The starting design was a nanobody that sat against a helical stretch of its target, an HPF/RaiA family ribosome-associated protein from Myxococcia, using CDR2, CDR3 and part of its framework.

Target sequence: MKLTIRARRLELSPELRAQLQRRLDFALGRLATAIRAVDVTIVDTNGPRGGEDKQCRIQVRGPAINEIVIEHVGTDVLSTVSLAAERAGRAVARSLSRRRAFAPALAT

Starting nanobody: QVQLQESGGGLVQAGGSLRLSCAASGNTISNYAVGWYRQAPGKEREFVAGIYRTDTLYADSVKGRFTISRDNAKNTVYLQMNSLKPEDTAVYYCAAFDFSTRRFYWGQGTQVTVSS

Predicted starting complex, target first:
Amino acid sequence: MKLTIRARRLELSPELRAQLQRRLDFALGRLATAIRAVDVTIVDTNGPRGGEDKQCRIQVRGPAINEIVIEHVGTDVLSTVSLAAERAGRAVARSLSRRRAFAPALAT
Amino acid sequence: QVQLQESGGGLVQAGGSLRLSCAASGNTISNYAVGWYRQAPGKEREFVAGIYRTDTLYADSVKGRFTISRDNAKNTVYLQMNSLKPEDTAVYYCAAFDFSTRRFYWGQGTQVTVSS
């Protein structure tokens, strides 16, 4: 499971980056065998003013899952990413269940 | 670096059972997320089951028939396969995901053949 964390208009210290990686691994680690790549983008839309302006986008890809995109907004980077990662984990589990019916859809 | 070796494959009649073993060396298996995968001729490799810490995950096609488990004392992950069907015929691979290197380490595979 390759993990990429990108930040825009906010600072990710090495310590915060390590905390984010641990939170993502905690939330997605049980699914690591089904995931090839996780791309996390974090944007601060209000800049120095704060508020509910931390936007997190998580994109999950794997050979046995459809592309999954989760978006979540919050006030804190760690909690926003943690909640988005939990939602991503549930979406991956659901996607694994659906892939059994893939054959009739090859024409589309 | 962890090395994985699968065993326990073979020929079995439909409705039968097999237990696959994934023995690890060079590191402790409980440090990894470990999965079983299978590949039939001419098909893409598919996820079968996974284990990490106390959590397990199954593909829908095997739920209720297959059980993944880990024996830390033997440094081994198992796949108990019950109620086998001809469509379960494949080469079965185990793989370990290392969170520190972000790499999968693969075994060599073991053949499972289910006859009708």

Numbering runs sequentially along each chain, without an antibody scheme. All structures and outcomes were computed rather than measured, with each change judged from the predicted interface.

In the framework, Y37 hydrogen-bonded to the backbone of target T33, F47 covered target T33 and A34, and D60 met target S97 and R100. In CDR2, Y52 and D55 flanked target R30, while L57 lay against target L31 and L96. CDR3 brought F97, F99 and F104 to the surface around target A32 and T33, and its R102 formed a salt bridge with target D25. Each round made replacements in the best nanobody so far, the parent sequence.

Round 1, Y52L+R53K+F97Y, ranked far worse. Y52 had lain over target G29 and R30, R53 had grazed target F26, and F97 had met target M1 and A32. The variant could not be placed reliably, so no new contacts could be read.

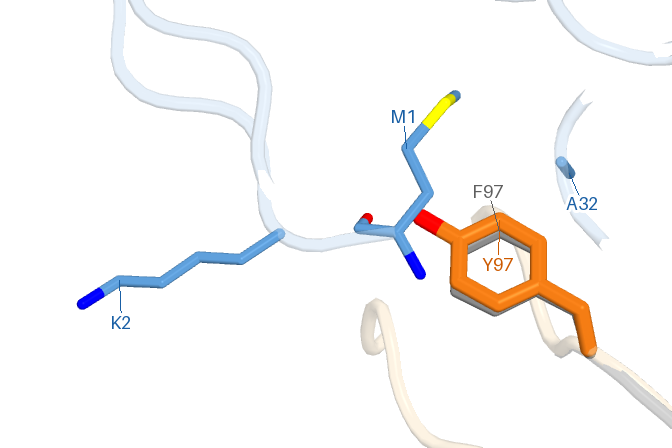
F97Y near target M1, K2 and A32, overlaid on the parent's pose, with the old side chain gray, the new one orange and target residues blue. These views use one predicted model apiece and draw its polar contacts as dashes; some don't hold up in repeat predictions, and the text doesn't count them.

In round 2, Y52L+T56I+F97Y was a far poorer predicted binder. T56 had made no steady contact to lose. Leucine again removed the flat ring over target G29 and R30, a possible cost, though the uncertain pose could not confirm it.

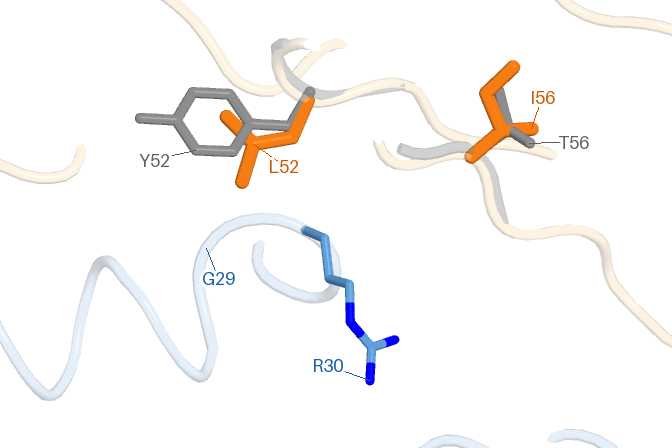
Y52L+T56I overlaid on the parent's pose, with target G29 and R30.

R53K+T56I+F97Y, in round 3, also ranked far worse and lacked a dependable pose. Y52 was intact, so its loss could not account for all these results. The old contacts offered no clear explanation for such modest replacements faring so badly.

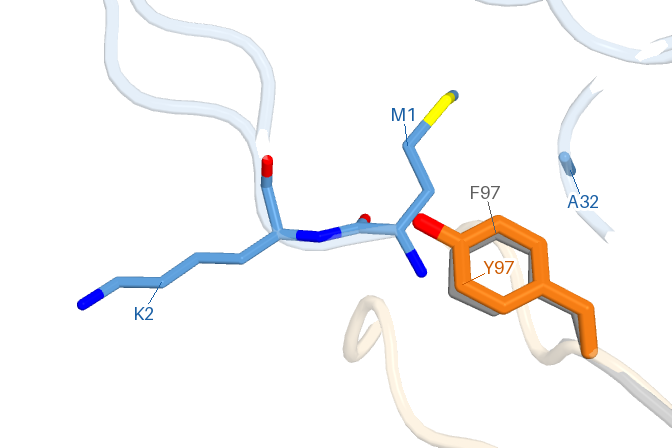
F97Y superposed on the parent complex beside target M1, K2 and A32.

With A33Q+F97L+F99H in round 4, predicted affinity was far lower. The binder's A33, in CDR1, had skimmed target G29, A32 and T33, and F99 had covered target D25, G29 and A32. Added polarity may have suited those small residues poorly, but the placement was unresolved.

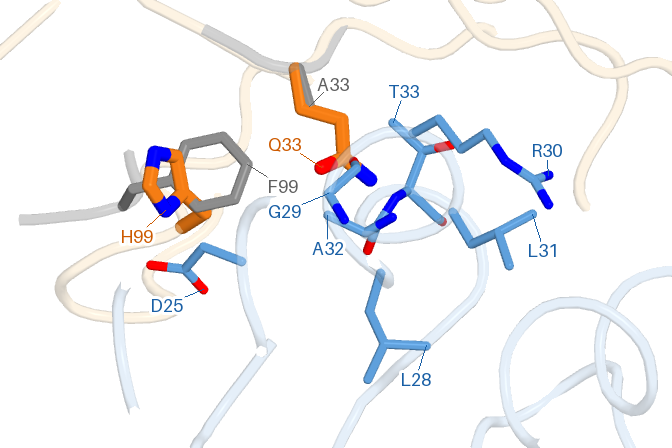
F99H+A33Q in the parent's pose, along target D25 and L28 through T33.

Round 5 tried G35I+L57N+F97I and ranked far worse, with no settled binding mode. Isoleucine added bulk where CDR1's G35 had brushed target T33, asparagine put an amide by the hydrophobic target L31 and L96, and the ring at 97 was gone. Any of these could have mattered.

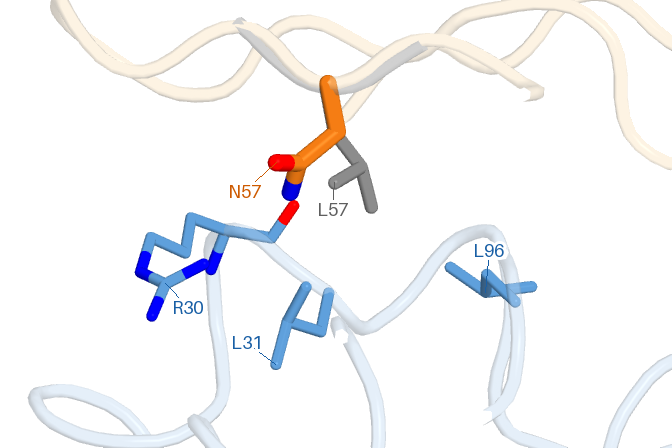
L57N overlaid on the parent's pose near target R30, L31 and L96.

D55S+L57Y+F104V made round 6 a far poorer predicted binder. These positions had touched target R30, the L31 and L96 pair, and T33, respectively. Serine removed a negative charge beside the arginine, although D55 had shown no salt bridge there. No trustworthy pose emerged.

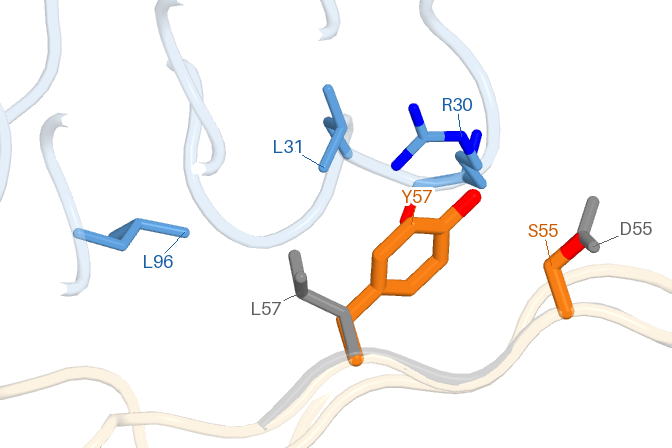
L57Y+D55S superposed on the parent complex, with target R30, L31 and L96.

Round 7, V34R+Y52R+L57I, ranked far worse and left the orientation uncertain. V34 had only just reached target T33, and this position usually points into the nanobody core, where charge is costly. Arginine at 52 may also have been repelled by target R30.

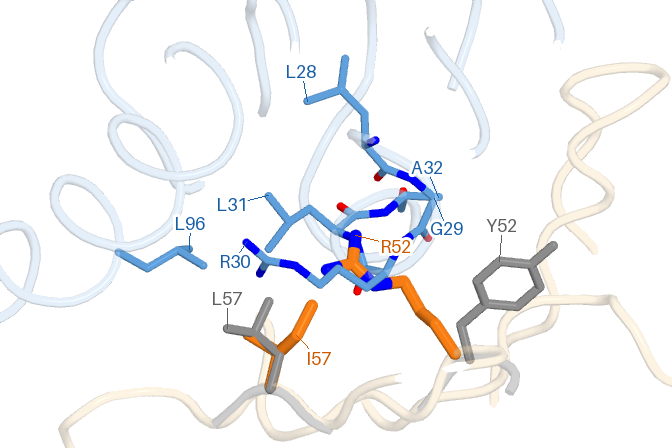
Y52R+L57I in the parent's pose, facing target L28 through A32 and L96.

Predicted affinity was far lower for G35S+L57F+F99L in round 8. The binder gained a ring where it had met target L31 and L96, lost one over target G29 and A32, and gained a side chain near target T33. Without a reliable complex, these effects could not be separated.

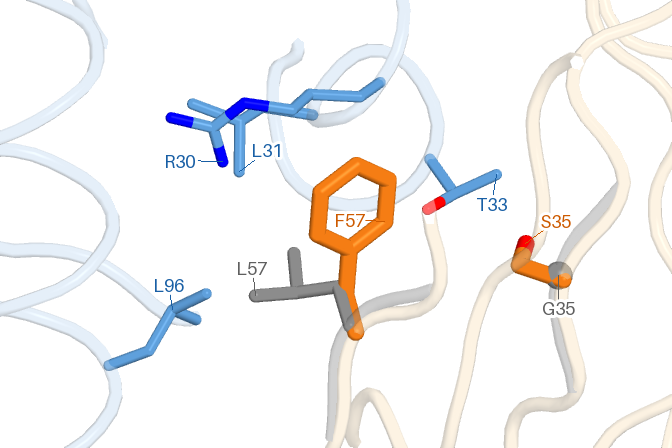
L57F+G35S overlaid on the parent's pose, with target R30, L31, T33 and L96.

In round 9, G35T+G50R+D55T ranked far worse and could not be positioned with confidence. Both glycines had lightly touched target T33, so their replacements may have filled space the threonine needed. The charge changes also made CDR2 more positive near target R30.

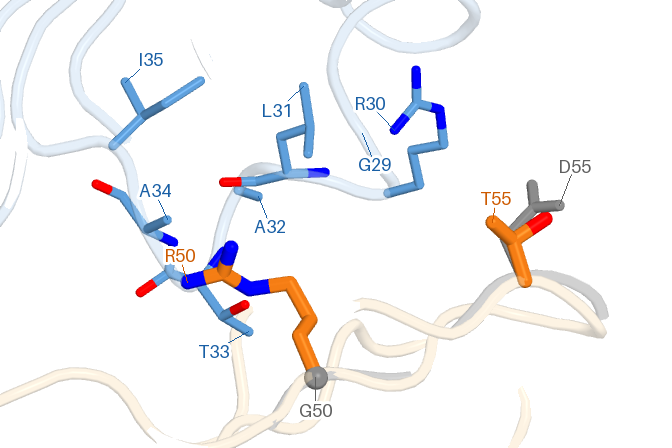
G50R+D55T superposed on the parent complex along target G29 through I35.

G35F+Y52R+D55V, in round 10, ranked worse. It put a ring near target T33 and replaced both of the binder's main partners for target R30. The pose was doubtful, and the old contacts did not explain why the drop was smaller than in round 9.

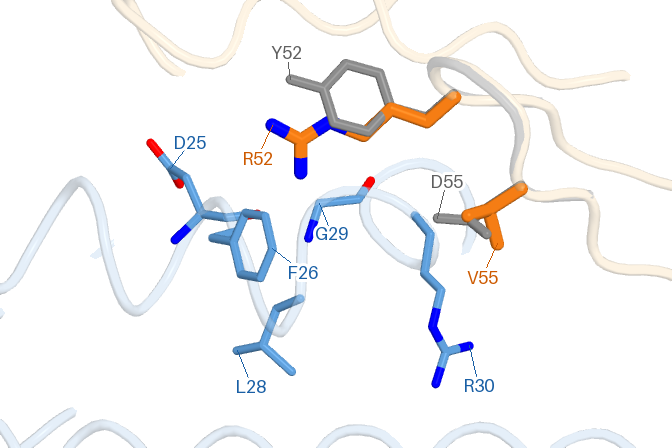
Y52R+D55V in the parent's pose near target D25, F26, L28, G29 and R30.

Round 11 introduced V34A+Y52W+R53S and gave a far poorer predicted binder, with no clear placement. V34 and R53 had made only glancing contacts with target T33 and F26. Tryptophan kept a ring for target G29 and R30, but perhaps one too large.

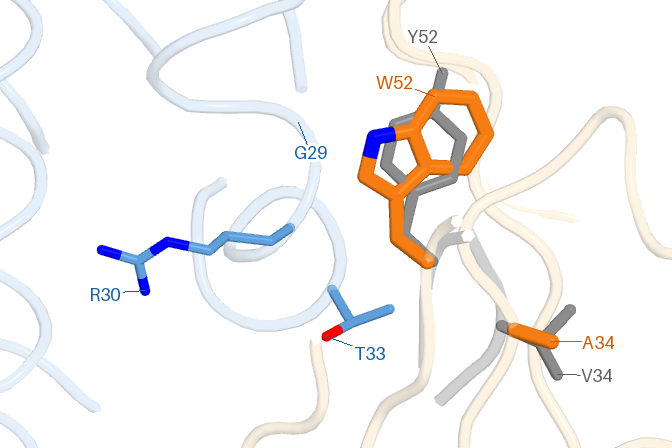
Y52W+V34A overlaid on the parent's pose, with target G29, R30 and T33.

Y52F+R102S+F104Y ranked worse in round 12. A hydroxyl was removed near target R30 and another added near target T33. Serine at 102 could not reproduce the salt bridge to target D25 and was probably too short for target L3, though the pose was too uncertain to check.

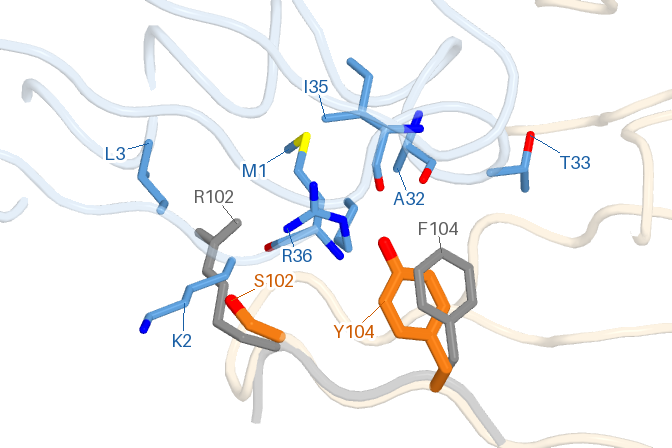
F104Y+R102S superposed on the parent complex, with target M1 through L3, A32, T33, I35 and R36.

For A33V+G50D+F97V in round 13, predicted affinity was far lower and the binding mode unresolved. Two tiny residues close to target T33 grew, one acquiring a charge, while valine probably fell short of target M1 and A32, which F97 had reached.

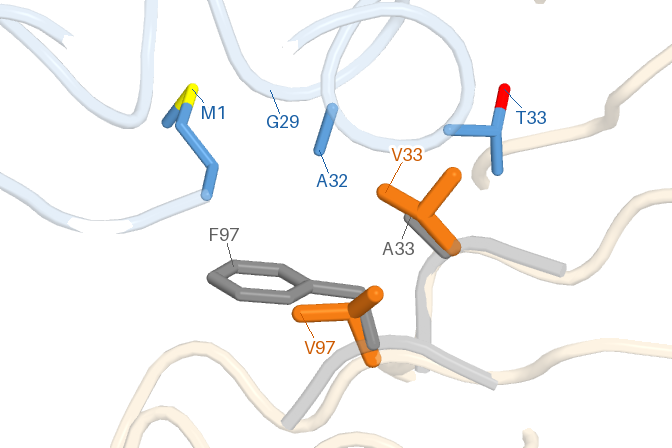
F97V+A33V in the parent's pose beside target M1, G29, A32 and T33.

Round 14, A33K+R53L+R102W, ranked far worse, again without a credible pose. Lysine may have crowded target G29, A32 and T33, and leucine altered the light contact with target F26. Tryptophan might still have covered target L3 but could not pair with the charge of target D25.

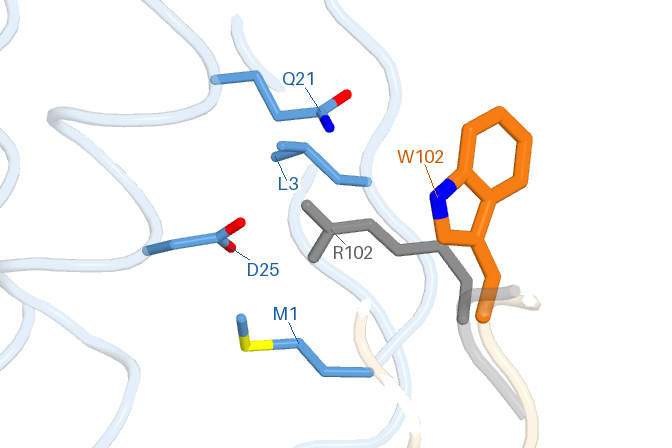
R102W overlaid on the parent's pose, with target M1, L3, Q21 and D25.

A33L+D55N+F104Y was a far poorer predicted binder in round 15. Asparagine neutralized the residue beside target R30, and the other replacements added bulk near target T33. Crowding was plausible, but the variant's position could not be established.

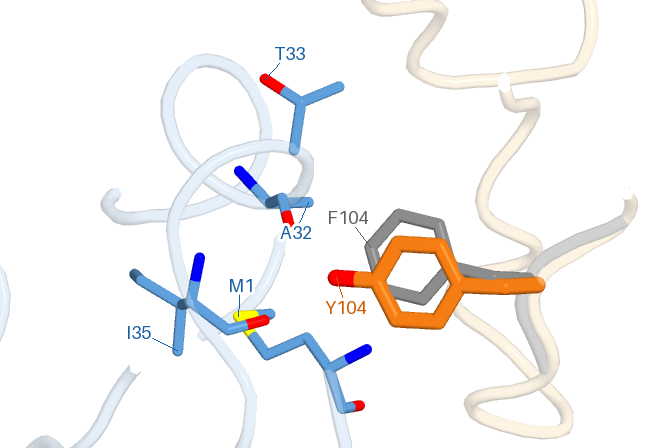
F104Y superposed on the parent complex near target M1, A32, T33 and I35.

In round 16, T56I+F97Y+F104T ranked far better and became the parent sequence. Y97 kept the contacts with target M1 and A32 and added a hydrogen bond to the M1 backbone. I56 now brushed target R30. Where F104 had pressed against target T33, threonine only grazed T33 and M1.

The pose shifted. F47 left target T33, while Y37 gained hydrogen bonds to T33 itself and to the backbone of target A34, and also rested against A34. T56I and F97Y had both been present in rounds 2 and 3, so their value depended on context. Shrinking residue 104 may have let the binder settle differently, although valine there had not rescued round 6, and keeping Y52 and R53 may also have mattered.

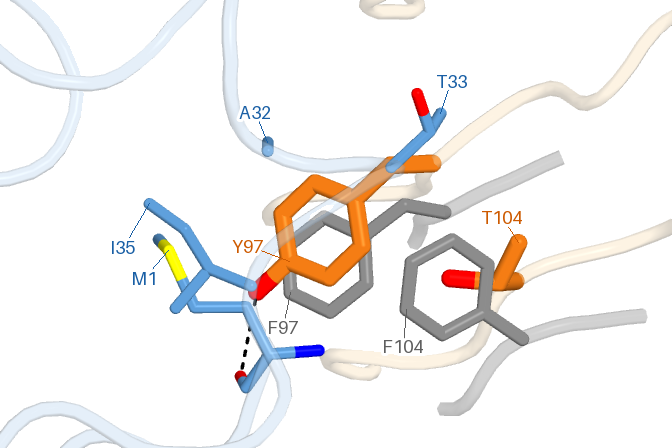
F97Y+F104T with target M1, A32, T33 and I35.

Against this new parent, R53H+D55F+R102K ranked far worse in round 17. R53 had by now been lying against target F26, and D55 against target R30. Lysine retained the charge for target D25, but not arginine's reach or forked geometry. The unreliable pose left the cause open.

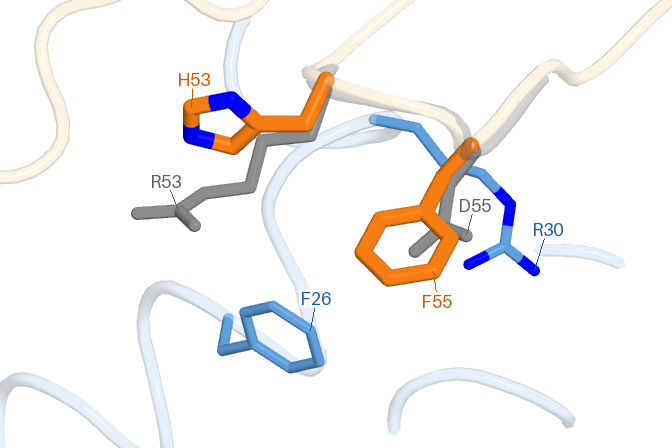
D55F+R53H overlaid on the parent's pose, with target F26 and R30.

Predicted affinity was far lower with I51T+Y52F+A95F in round 18, and the placement was doubtful. I51 had skimmed target R30, and Y52 had covered target G29 and R30. CDR3's A95 had sat directly against target T33, so a phenylalanine there may not have fitted.

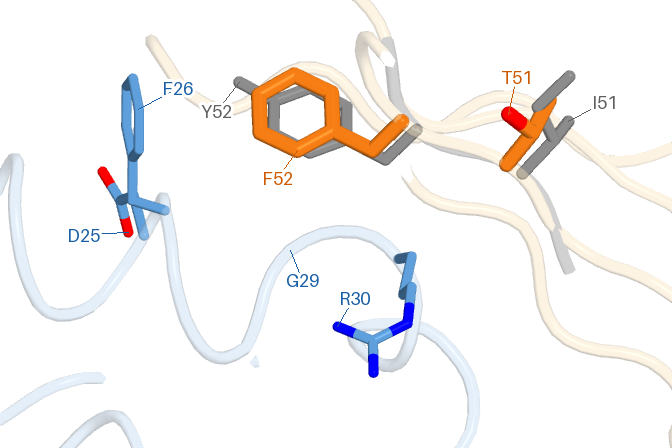
Y52F+I51T with target D25, F26, G29 and R30.

Round 19, L57F+Y58T+A59I, ranked better and was carried forward. In the shifted pose L57 had contacted target R30 and A93, and phenylalanine kept both while adding L31. A59 had only brushed target S97, whereas isoleucine lay against L96 and S97. T58, like the tyrosine, just touched target S97.

Elsewhere, F47 gained target L31 and A34, and Y52 gained target F26. The binder's E46 lost target A101, and D60 lost target R98 and a backbone-to-backbone hydrogen bond with S97. Fuller coverage of the target's leucines probably outweighed these losses, but no replacement was tested alone, and L57F had fared badly with other partners in round 8.

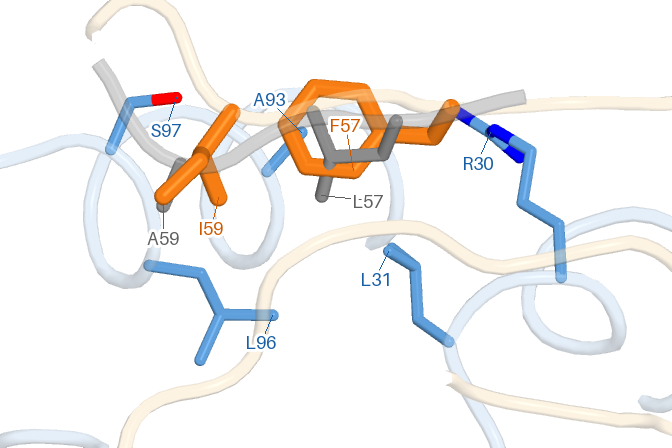
L57F+A59I with target R30, L31, A93, L96 and S97.

That variant was the best overall. It carried T56I+L57F+Y58T+A59I+F97Y+F104T, ranked far better than the start and had a confidently predicted interface.

Final nanobody: QVQLQESGGGLVQAGGSLRLSCAASGNTISNYAVGWYRQAPGKEREFVAGIYRTDIFTIDSVKGRFTISRDNAKNTVYLQMNSLKPEDTAVYYCAAYDFSTRRTYWGQGTQVTVSS

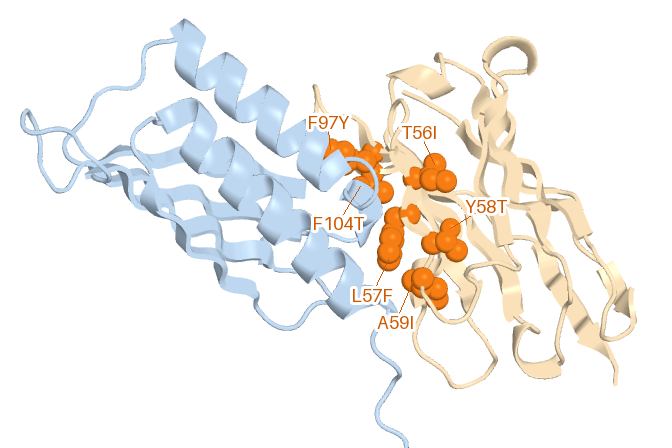
The whole final complex, with the target pale blue, the binder pale orange and side chains that differ from the start as orange spheres.

For this target, the predictions favored hydrophobic side chains at binder positions 47, 57 and 59 to cover target L31, A93 and L96, with D60 alongside S97. They favored tyrosines at 37 and 97, whose rings made contact while their hydroxyls could reach the target backbone at T33, A34 and M1. The best design also kept aromatic Y52 and F99 over target G29, R53 against target F26, D55 beside target R30, and R102 paired with target D25.

Around target T33, the predictions favored small residues at binder positions 33, 35, 50 and 95, and threonine at 104. Added bulk at the first four, arginine at 52 and loss of R102 appeared only in variants that ranked worse, and are the changes to avoid. Because every round combined replacements, these remain preferences inferred from combinations.